The binder, a 94-residue helical minibinder, covered a sheet of strands on a DUF3870 domain-containing protein from Bacillales. This surface mixed hydrophobic side chains with small serines and longer charged residues.

Target sequence: MNSEKKNRILVAGFAQLPKGTTLHEIQKIIACVLIIDTENAIIERASFSFLMDVTNEFISSLVEGKSIENGIDDIVKDIEEYFHVPPQRAVIQSLRSAYDRYIEAKNK

Starting binder sequence: SRHLLQRLFKELLAAIKAGDQKRVLEVVARILPQILQQLSPGMHSPLLGPVQPETGRSFADIAMAALDHPDEAAAHEQAFNRLLDDVERDIRNN

Predicted complex (target, then binder):
């Protein structure tokens, strides 16, 4: 009855990994899963589908707790600055994809 | 692929039972690429995930409901089993 009192949504996005990377040979796409506090426009939790837990934990730490009220550009800048590996662009693209899903859900 | 999906689904249900929201998201992030790589395009939603044809609910919708209402474990398990049946049918027909 009161499910609409929850101010959270789960969205997901993904991107193709670049061919020629070791990760692409194992997994063709990367997924970005977000729980967003819709009242405050804050990413409450994030998870990525890399193979190693340390990688997922590091990239999630750049994303979690950030405001998306004004878009994701500040988060993208942090990823560009602190995540210097071949799948960087795919990570950013998966985040943009998840953000687009949030915007679609918000505008309904 | 069926055995992998069943194992990941069992892990998801266990994480929900434990109330471990971080683990739930980790398992969801592992499930989505496995399912999406195998499904026909008509089984996807704008929110990225398998979609039950009759309800329009995506995998992400079911996972969020389970996180919000952990006391309704039987209902969430039933919803996941229905989605797994739909995924299996789609895979079999391709």
């Amino acid at each position: 009855m009161n499910s609409e009192k929850k101010n959270r949504i789960l969205v997901a996005g993904f991107a193709q990994l670049p061919k020629g990377t070791t990760l692409h040979e194992i997994q063709k796409i990367i997924a970005c899963v977000l729980i967003i506090d819709t009242e405050n426009a804050i990413i409450e939790r994030a998870s990525f589908s890399f193979l190693m837990d340390v990688t997922n934990e590091f990239i999630s730490s750049l994303v979690e707790g950030k405001s998306i009220e004004n878009g994701i550009d500040d988060i993208v800048k942090d990823i560009e600055e602190y995540f210097h590996v071949p799948p960087q662009r795919a990570v950013i693209q998966s985040l943009r994809s998840a953000y687009d899903r949030y915007i679609e859900a918000k505008n309904k | 692929s069926r055995h992998l999906l069943q194992r990941l689904f069992k892990e998801l249900l266990a994480a929900i039972k434990a109330g471990d929201q971080k683990r739930v998201l980790e398992v969801v992030a592992r499930i989505l690429p496995q399912i999406l790589q195998q499904l026909s395009p008509g089984m996807h939603s704008p929110l990225l995930g398998p979609v039950q044809p009759e309800t329009g609910r995506s995998f992400a919708d079911i996972a969020m409901a389970a996180l919000d209402h952990p006391d309704e474990a039987a209902a969430h398990e039933q919803a996941f089993n229905r989605l797994l049946d739909d995924v299996e049918r789609d895979i079999r027909n391709n």

All structures were predicted, and each effect came from comparing those predictions, not from measurement.

At the start, the binder's second helix laid Gln21, Leu25, Val28, Ala29, Pro33 and Leu36 across the sheet. Binder Leu48, in a loop, met target Phe14, and binder Met64, in the third helix, met target Ile9 and Leu10. Each mutant was built from and compared with the current lead, the best design up to that point.

## Mutant 1: L25G/L47F/D68S

Binder Leu25 had rested against target Ile35, Arg45 and Ala46. Binder Leu47, in a loop, had no stable partner, and Asp68, in the third helix, only grazed target Lys6 and Arg8. The mutant ranked worse, and the starting design was kept. It could not be placed reliably on the target. Glycine has no side chain and destabilizes helices, so L25G was a plausible cause.

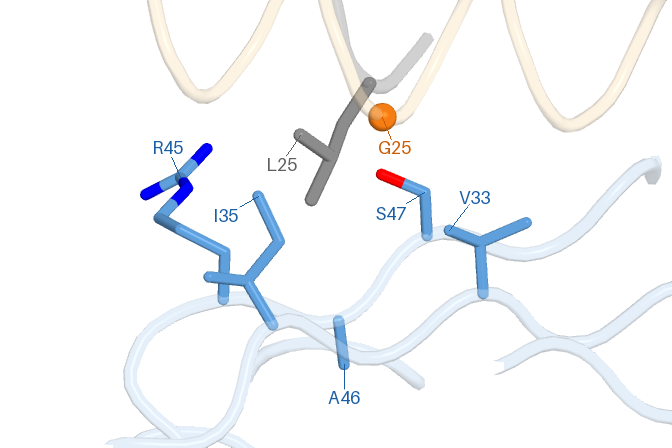
L25G near target Val33, Ile35 and Arg45, with the old side chain in gray, the new residue in orange and target residues in blue. Throughout, dashed lines are the polar contacts of just the one model drawn; the text counts only contacts that most of the models share.

## Mutant 2: L25V/M64Q

These mutations shortened binder Leu25, beside target Ile35, Arg45 and Ala46, and made binder Met64, beside target Ile9 and Leu10, polar. Ranking far better, this mutant became the current lead.

Binder Val25 kept the leucine's partners and added target Val33 and Ser47. Binder Gln64 still touched target Ile9 and hydrogen-bonded to the backbone of target Arg8 and Leu10. Valine may have seated the helix more snugly while the glutamine amide satisfied exposed strand backbone, but their contributions could not be separated.

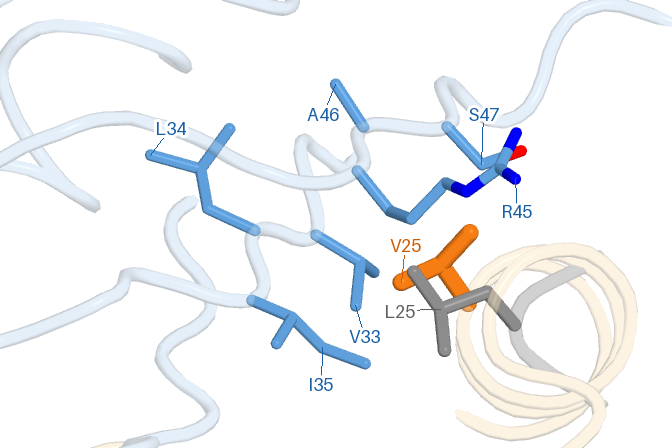
L25V among target Val33, Ile35, Arg45, Ala46 and Ser47.

## Mutant 3: K22E/A29L

In the binder's second helix, Lys22 had formed a salt bridge with target Glu57, and Ala29 had sat against target Ser47 and Ser49. The pair ranked far worse and was dropped. No dependable arrangement emerged. The glutamate could have been repelled by target Glu57, and leucine may have overfilled the alanine's space.

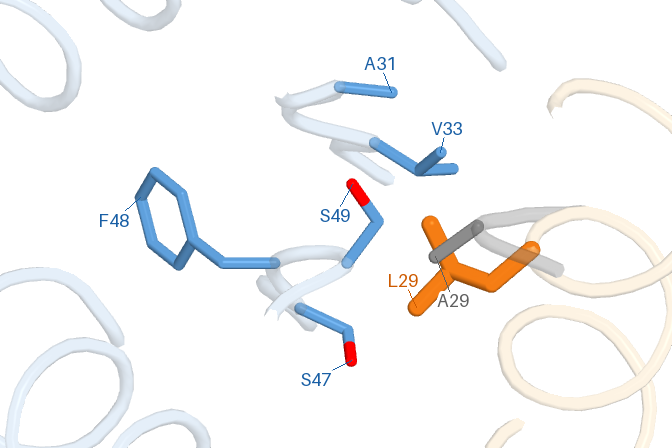
A29L beside target Val33, Ser47 and Ser49.

## Mutant 4: A29S/S45T

Here binder Ala29, facing target Ser47 and Ser49, received a hydroxyl, and loop residue Ser45, which brushed target Phe14, received a methyl. The ranking was essentially unchanged, so neither was adopted. Binder Ser29 kept both partners and hydrogen-bonded to target Ser47, while Thr45 made no lasting contact. A new hydrogen bond may only repay the cost of displacing water.

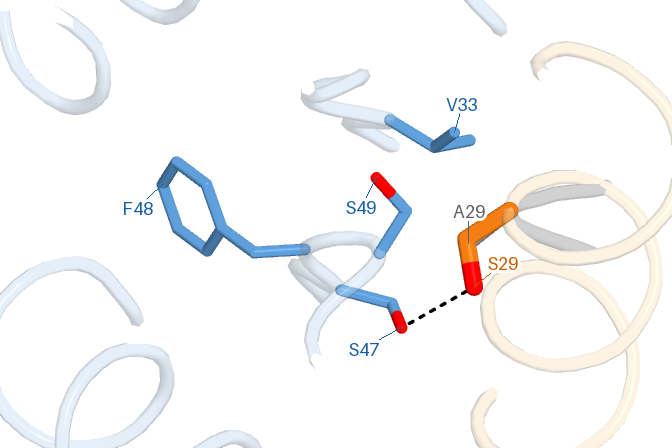
A29S beside target Ser47, Phe48 and Ser49.

## Mutant 5: K22Y/L67I

Tyrosine replaced binder Lys22, the partner of target Glu57, and isoleucine replaced Leu67, which lay in the binder's third helix against target Leu10. This combination ranked far worse. Binder Tyr22 leaned on target Arg45 but could form no salt bridge, and Ile67 still met target Leu10. The lost charge pair, the altered branching or both could have been responsible.

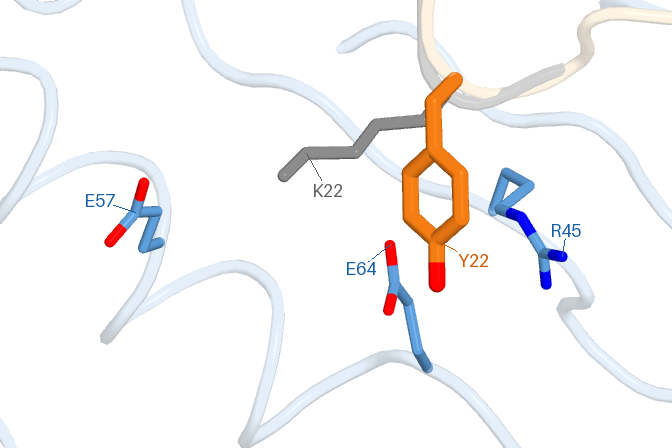
K22Y near target Arg45, Glu57 and Glu64.

## Mutant 6: L32M/L67V

Binder Leu32, in the second helix, had lightly touched target Ala12, Ala31 and Val33, while Leu67 covered target Leu10. The result ranked far worse than the current lead. Binder Met32 settled against target Ala12, Phe14 and Ala31, but Val67 scarcely reached target Leu10, and binder Gln64 lost its bond to the backbone of target Arg8. Losses on the third helix perhaps outweighed the added packing.

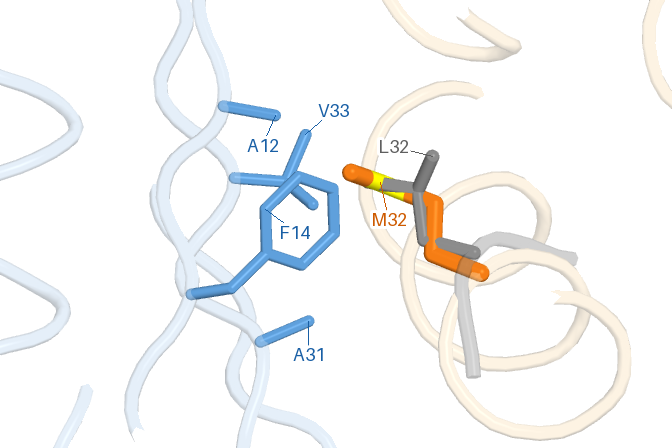
L32M among target Ala12, Phe14, Ala31 and Val33.

## Mutant 7: Q38A/P50E

Neither Gln38, in the binder's second helix, nor Pro50, in its third, had consistently touched the target. Replacing them gave a design that ranked worse. The new residues also stayed clear, but the binder shifted, bringing its Arg57 into a salt bridge with target Glu104 and near the like charge of target Arg101. These contacts offered no clear explanation.

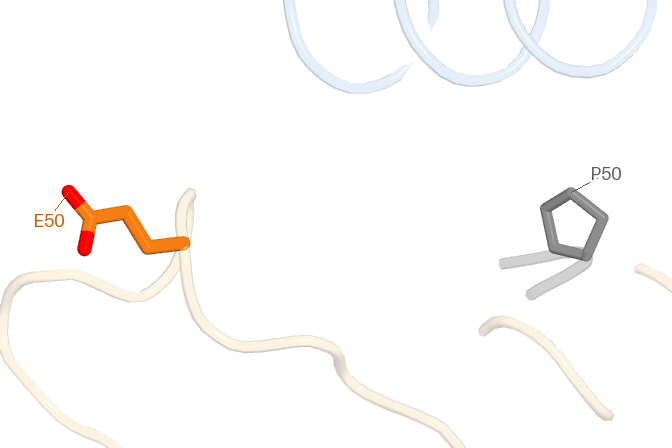
P50E, with the old binder superimposed on the new pose and no target residue close enough to draw.

## Mutant 8: V25I/L32K/L36V

All three mutations fell in the binder's second helix. Val25 had nestled among target Val33, Ile35 and Arg45 through Ser47, Leu32 had skimmed target Ala12, Ala31 and Val33, and Leu36 had covered target Phe14 and Ile29. The mutant ranked far worse, and its placement was uncertain. Burying lysine on a nonpolar patch was a likely cost, although the other changes could also have spoiled the fit.

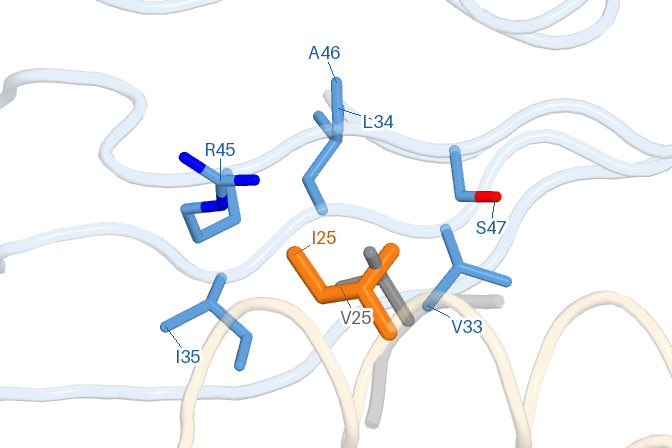
V25I among target Val33, Ile35, Arg45 and Ser47.

## Mutant 9: P33H/H44Y/L67W

Binder Pro33 had contacted target Gln27 and Ile29, loop residue His44 had grazed target Phe14, and Leu67 had met target Leu10. Together the mutations ranked worse. Binder His33 hydrogen-bonded to target Gln27, and Tyr44 lay against target Phe14 and Ile29. However, binder Trp67 left target Leu10 for Lys5 and Ile35, and binder Gln64 lost its bond to target Arg8, suggesting that the large ring disturbed its surroundings.

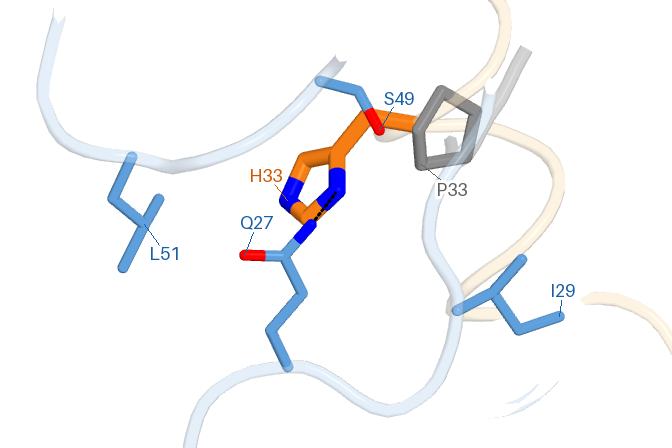
P33H near target Gln27, Ile29 and Ser49.

## Mutant 10: V24W/P41L/Q64F

In the binder's second helix, Val24 had touched target Ile35 and Pro41 had no regular partner. Binder Gln64 had bonded to the backbone of target Arg8 and Leu10. This design ranked far worse. The binder moved, its Trp24 made only glancing contacts, and its Phe64 rested on target Leu10. A phenyl ring cannot replace an amide's hydrogen bonds, which probably contributed.

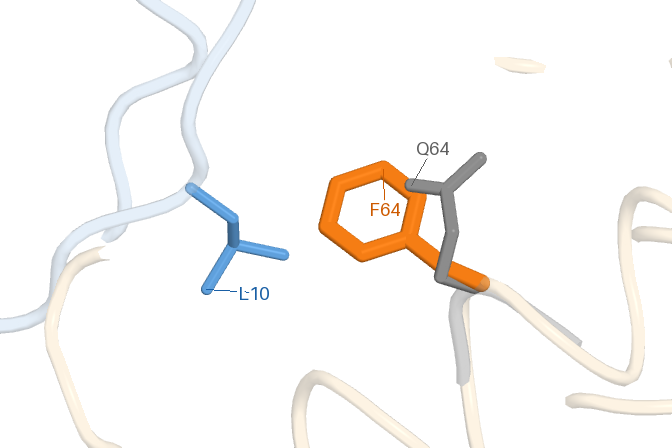
Q64F beside target Leu10, with the old binder superimposed on the new pose.

## Mutant 11: A29W/L48F

Aromatic residues replaced binder Ala29, against target Ser47 and Ser49, and binder Leu48, which in the current lead just reached target Arg101. The mutant ranked far worse and had no trustworthy position on the target. As with leucine earlier, bulk at binder position 29 may have held the helix off the sheet.

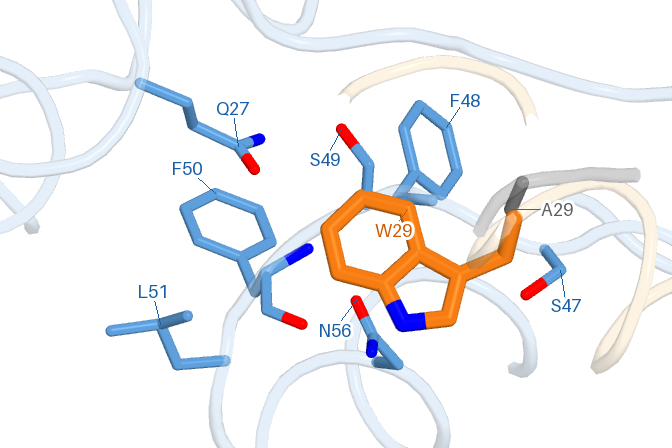
A29W near target Ser47, Phe48 and Ser49, with the mutant superimposed on the earlier design's pose.

## Mutant 12: Q21Y/E26K/V28A

Along the binder's second helix, Gln21 had touched target Ile35 and Arg45 and hydrogen-bonded to target Glu44. Binder Glu26 had brushed target Ser47, and Val28 had rested on target Val33. The trio ranked better and was carried forward as the current lead.

Binder Tyr21 lay against target Arg8 and Ile35 and hydrogen-bonded to that arginine. Binder Lys26 lightly touched target Ser47 and Asp53, and Ala28 retained target Val33. Tyrosine's ring and hydroxyl may have suited this mixed patch, and lysine plausibly suited the nearby aspartate, though no mutation was tested alone.

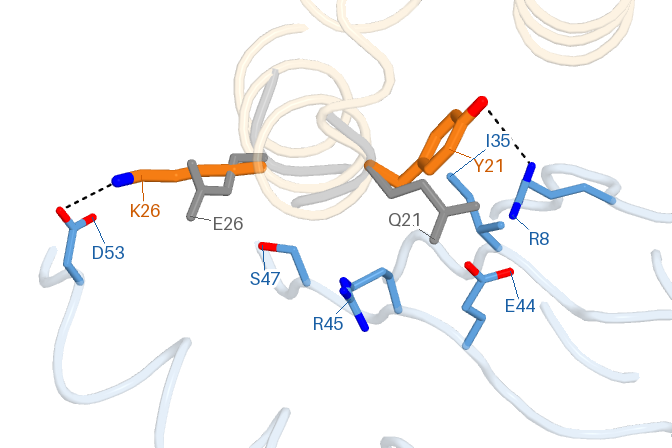
Q21Y/E26K near target Arg8, Ile35, Ser47 and Asp53.

## Mutant 13: A29L/L67F

Both mutations added bulk, at binder Ala29 over target Ser47 and Ser49, and at binder Leu67 over target Leu10. The design ranked far worse. Binder Leu29 additionally reached target Ala31, Val33 and Phe48, and Phe67 added target Ile35. Yet binder Pro33 lost target Ala31 and Ser49, and binder Gln64 lost its bond to target Leu10. The larger side chains apparently gained contacts at their neighbors' expense.

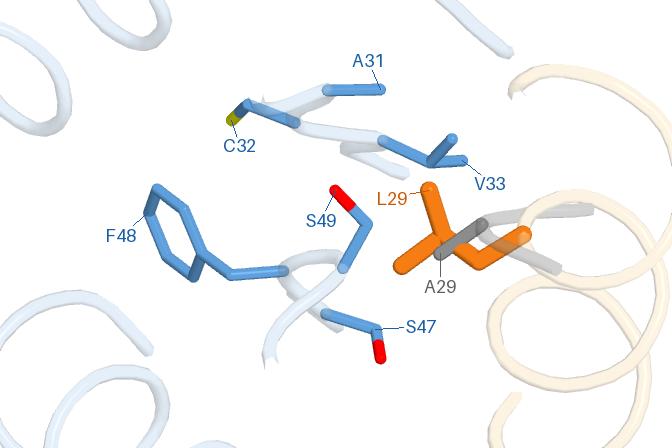
A29L among target Ala31, Val33, Ser47, Phe48 and Ser49.

## Mutant 14: V25N/H44M

Binder Val25 had filled the space by target Val33, Ile35 and Arg45 through Ser47, and binder His44 had leaned on target Phe14. With both replaced, the design ranked worse. Binder Asn25 hydrogen-bonded to target Ser47 and the backbone of target Val33 and Arg45, while Met44 touched target Phe14 and Ile29. The bonds may not have repaid burying an amide in a partly hydrophobic site.

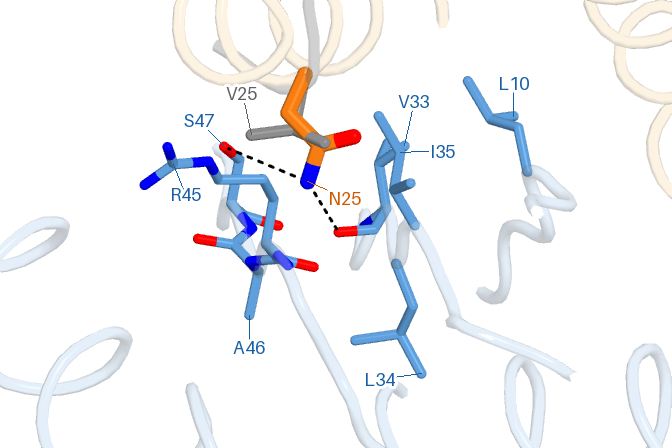
V25N among target Val33, Ile35, Arg45 and Ser47.

## Mutant 15: Q38E/P50E/P53D

Acidic residues replaced binder Gln38 and the third helix's Pro50 and Pro53. Only Pro50 had a consistent partner, target Lys108. The mutant ranked about level with the current lead, which was retained. Binder Glu50 met target Phe14, while binder His44 and Leu48 lost that ring, so gains and losses perhaps cancelled.

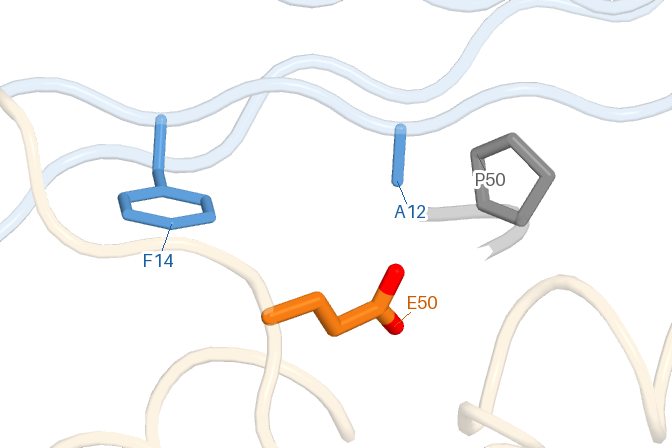
P50E near target Ala12 and Phe14, with the old binder superimposed on the new pose.

## Mutant 16: K26T/D68Y

Binder Lys26 had skimmed target Ser47 and Asp53, and the backbone of binder Asp68 had hydrogen-bonded to target Lys6. The ranking hardly moved, and neither mutation was kept. Binder Thr26 grazed only target Ser47, Tyr68 bonded to the backbone of target Lys6 and Arg8, and binder Lys22 gained a salt bridge with target Glu64. Why these additions brought no benefit was unclear.

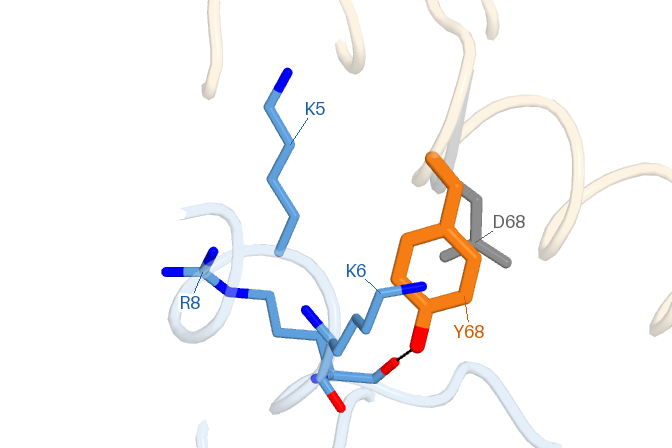
D68Y near target Lys5, Lys6 and Arg8.

## Mutant 17: L48K/P70V

These mutations lay in binder loops, where Leu48 had covered target Gly13 and Phe14 and Pro70 had no lasting contact. The mutant ranked far worse. Neither new residue engaged the target, the binder shifted, and its Tyr21 lost the hydrogen bond to target Arg8. Lysine probably preferred water to the nonpolar surface that leucine had covered.

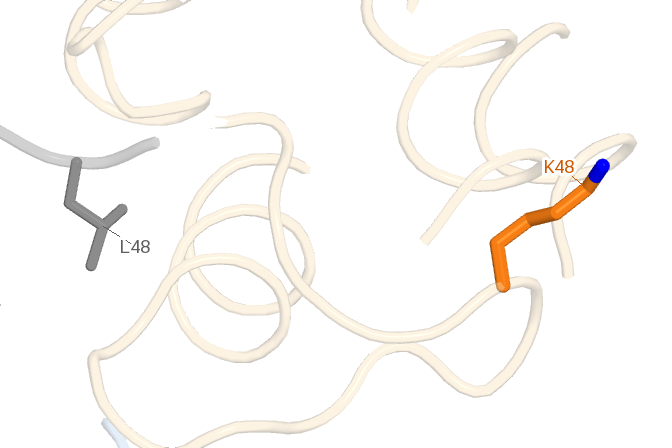
L48K, with the old binder superimposed on the new pose and no target residue near enough to draw.

## Mutant 18: P41D/G56T

Neither Pro41, in the binder's second helix, nor Gly56, in its third, had a stable target partner. This mutant ranked better and became the current lead. Binder Asp41 stayed off the interface, but Thr56 settled on target Ala12 and Phe14. Binder Gln52 and Pro53 also reached that phenylalanine as binder His44 left it. Threonine likely filled a gap, although P41D could have helped indirectly.

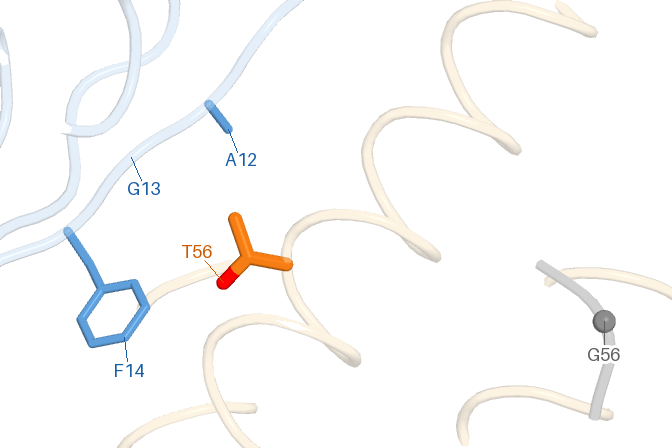
G56T near target Ala12, Gly13 and Phe14, with the old binder superimposed on the new pose.

## The resulting design

Mutant 18 was the best overall. It carried Q21Y/L25V/E26K/V28A/P41D/G56T/M64Q and ranked far better than the start, with a confidently predicted interface.

Final binder sequence: SRHLLQRLFKELLAAIKAGDYKRVVKVAARILPQILQQLSDGMHSPLLGPVQPETTRSFADIAQAALDHPDEAAAHEQAFNRLLDDVERDIRNN

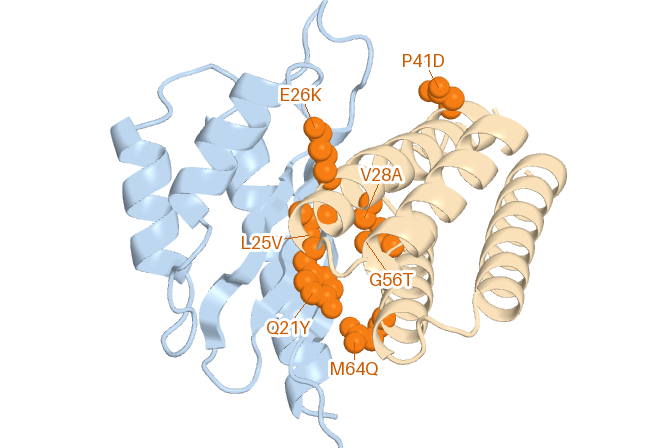
The final complex, with the target in pale blue, the binder in pale orange and side chains that differ from the start as orange spheres.

The predictions favored compact side chains where the binder's second helix crossed the sheet: valine at 25, alanine at 28, and alanine or serine at 29. Around them, binder Tyr21 met target Arg8 and Ile35, binder Lys26 formed a salt bridge with target Asp53, and binder Leu32 covered target Ala31. They also favored enclosing target Phe14 with nonpolar surface from binder Leu36, Leu48 and Thr56. On the third helix, they preferred a glutamine at 64 bonding to the target's backbone, next to a leucine at 67 on target Leu10.

Designs ranked worse when they put bulk at binder position 29, glycine, isoleucine or asparagine at 25, or lysine at 32 or 48, or when they replaced binder Lys22, Gln64 or Leu67. Because mutations came in groups, each of these warnings remained an inference. Overall, the predictions favored a close fit that preserved the hydrogen bonds to the target's backbone over larger side chains that simply touched more residues.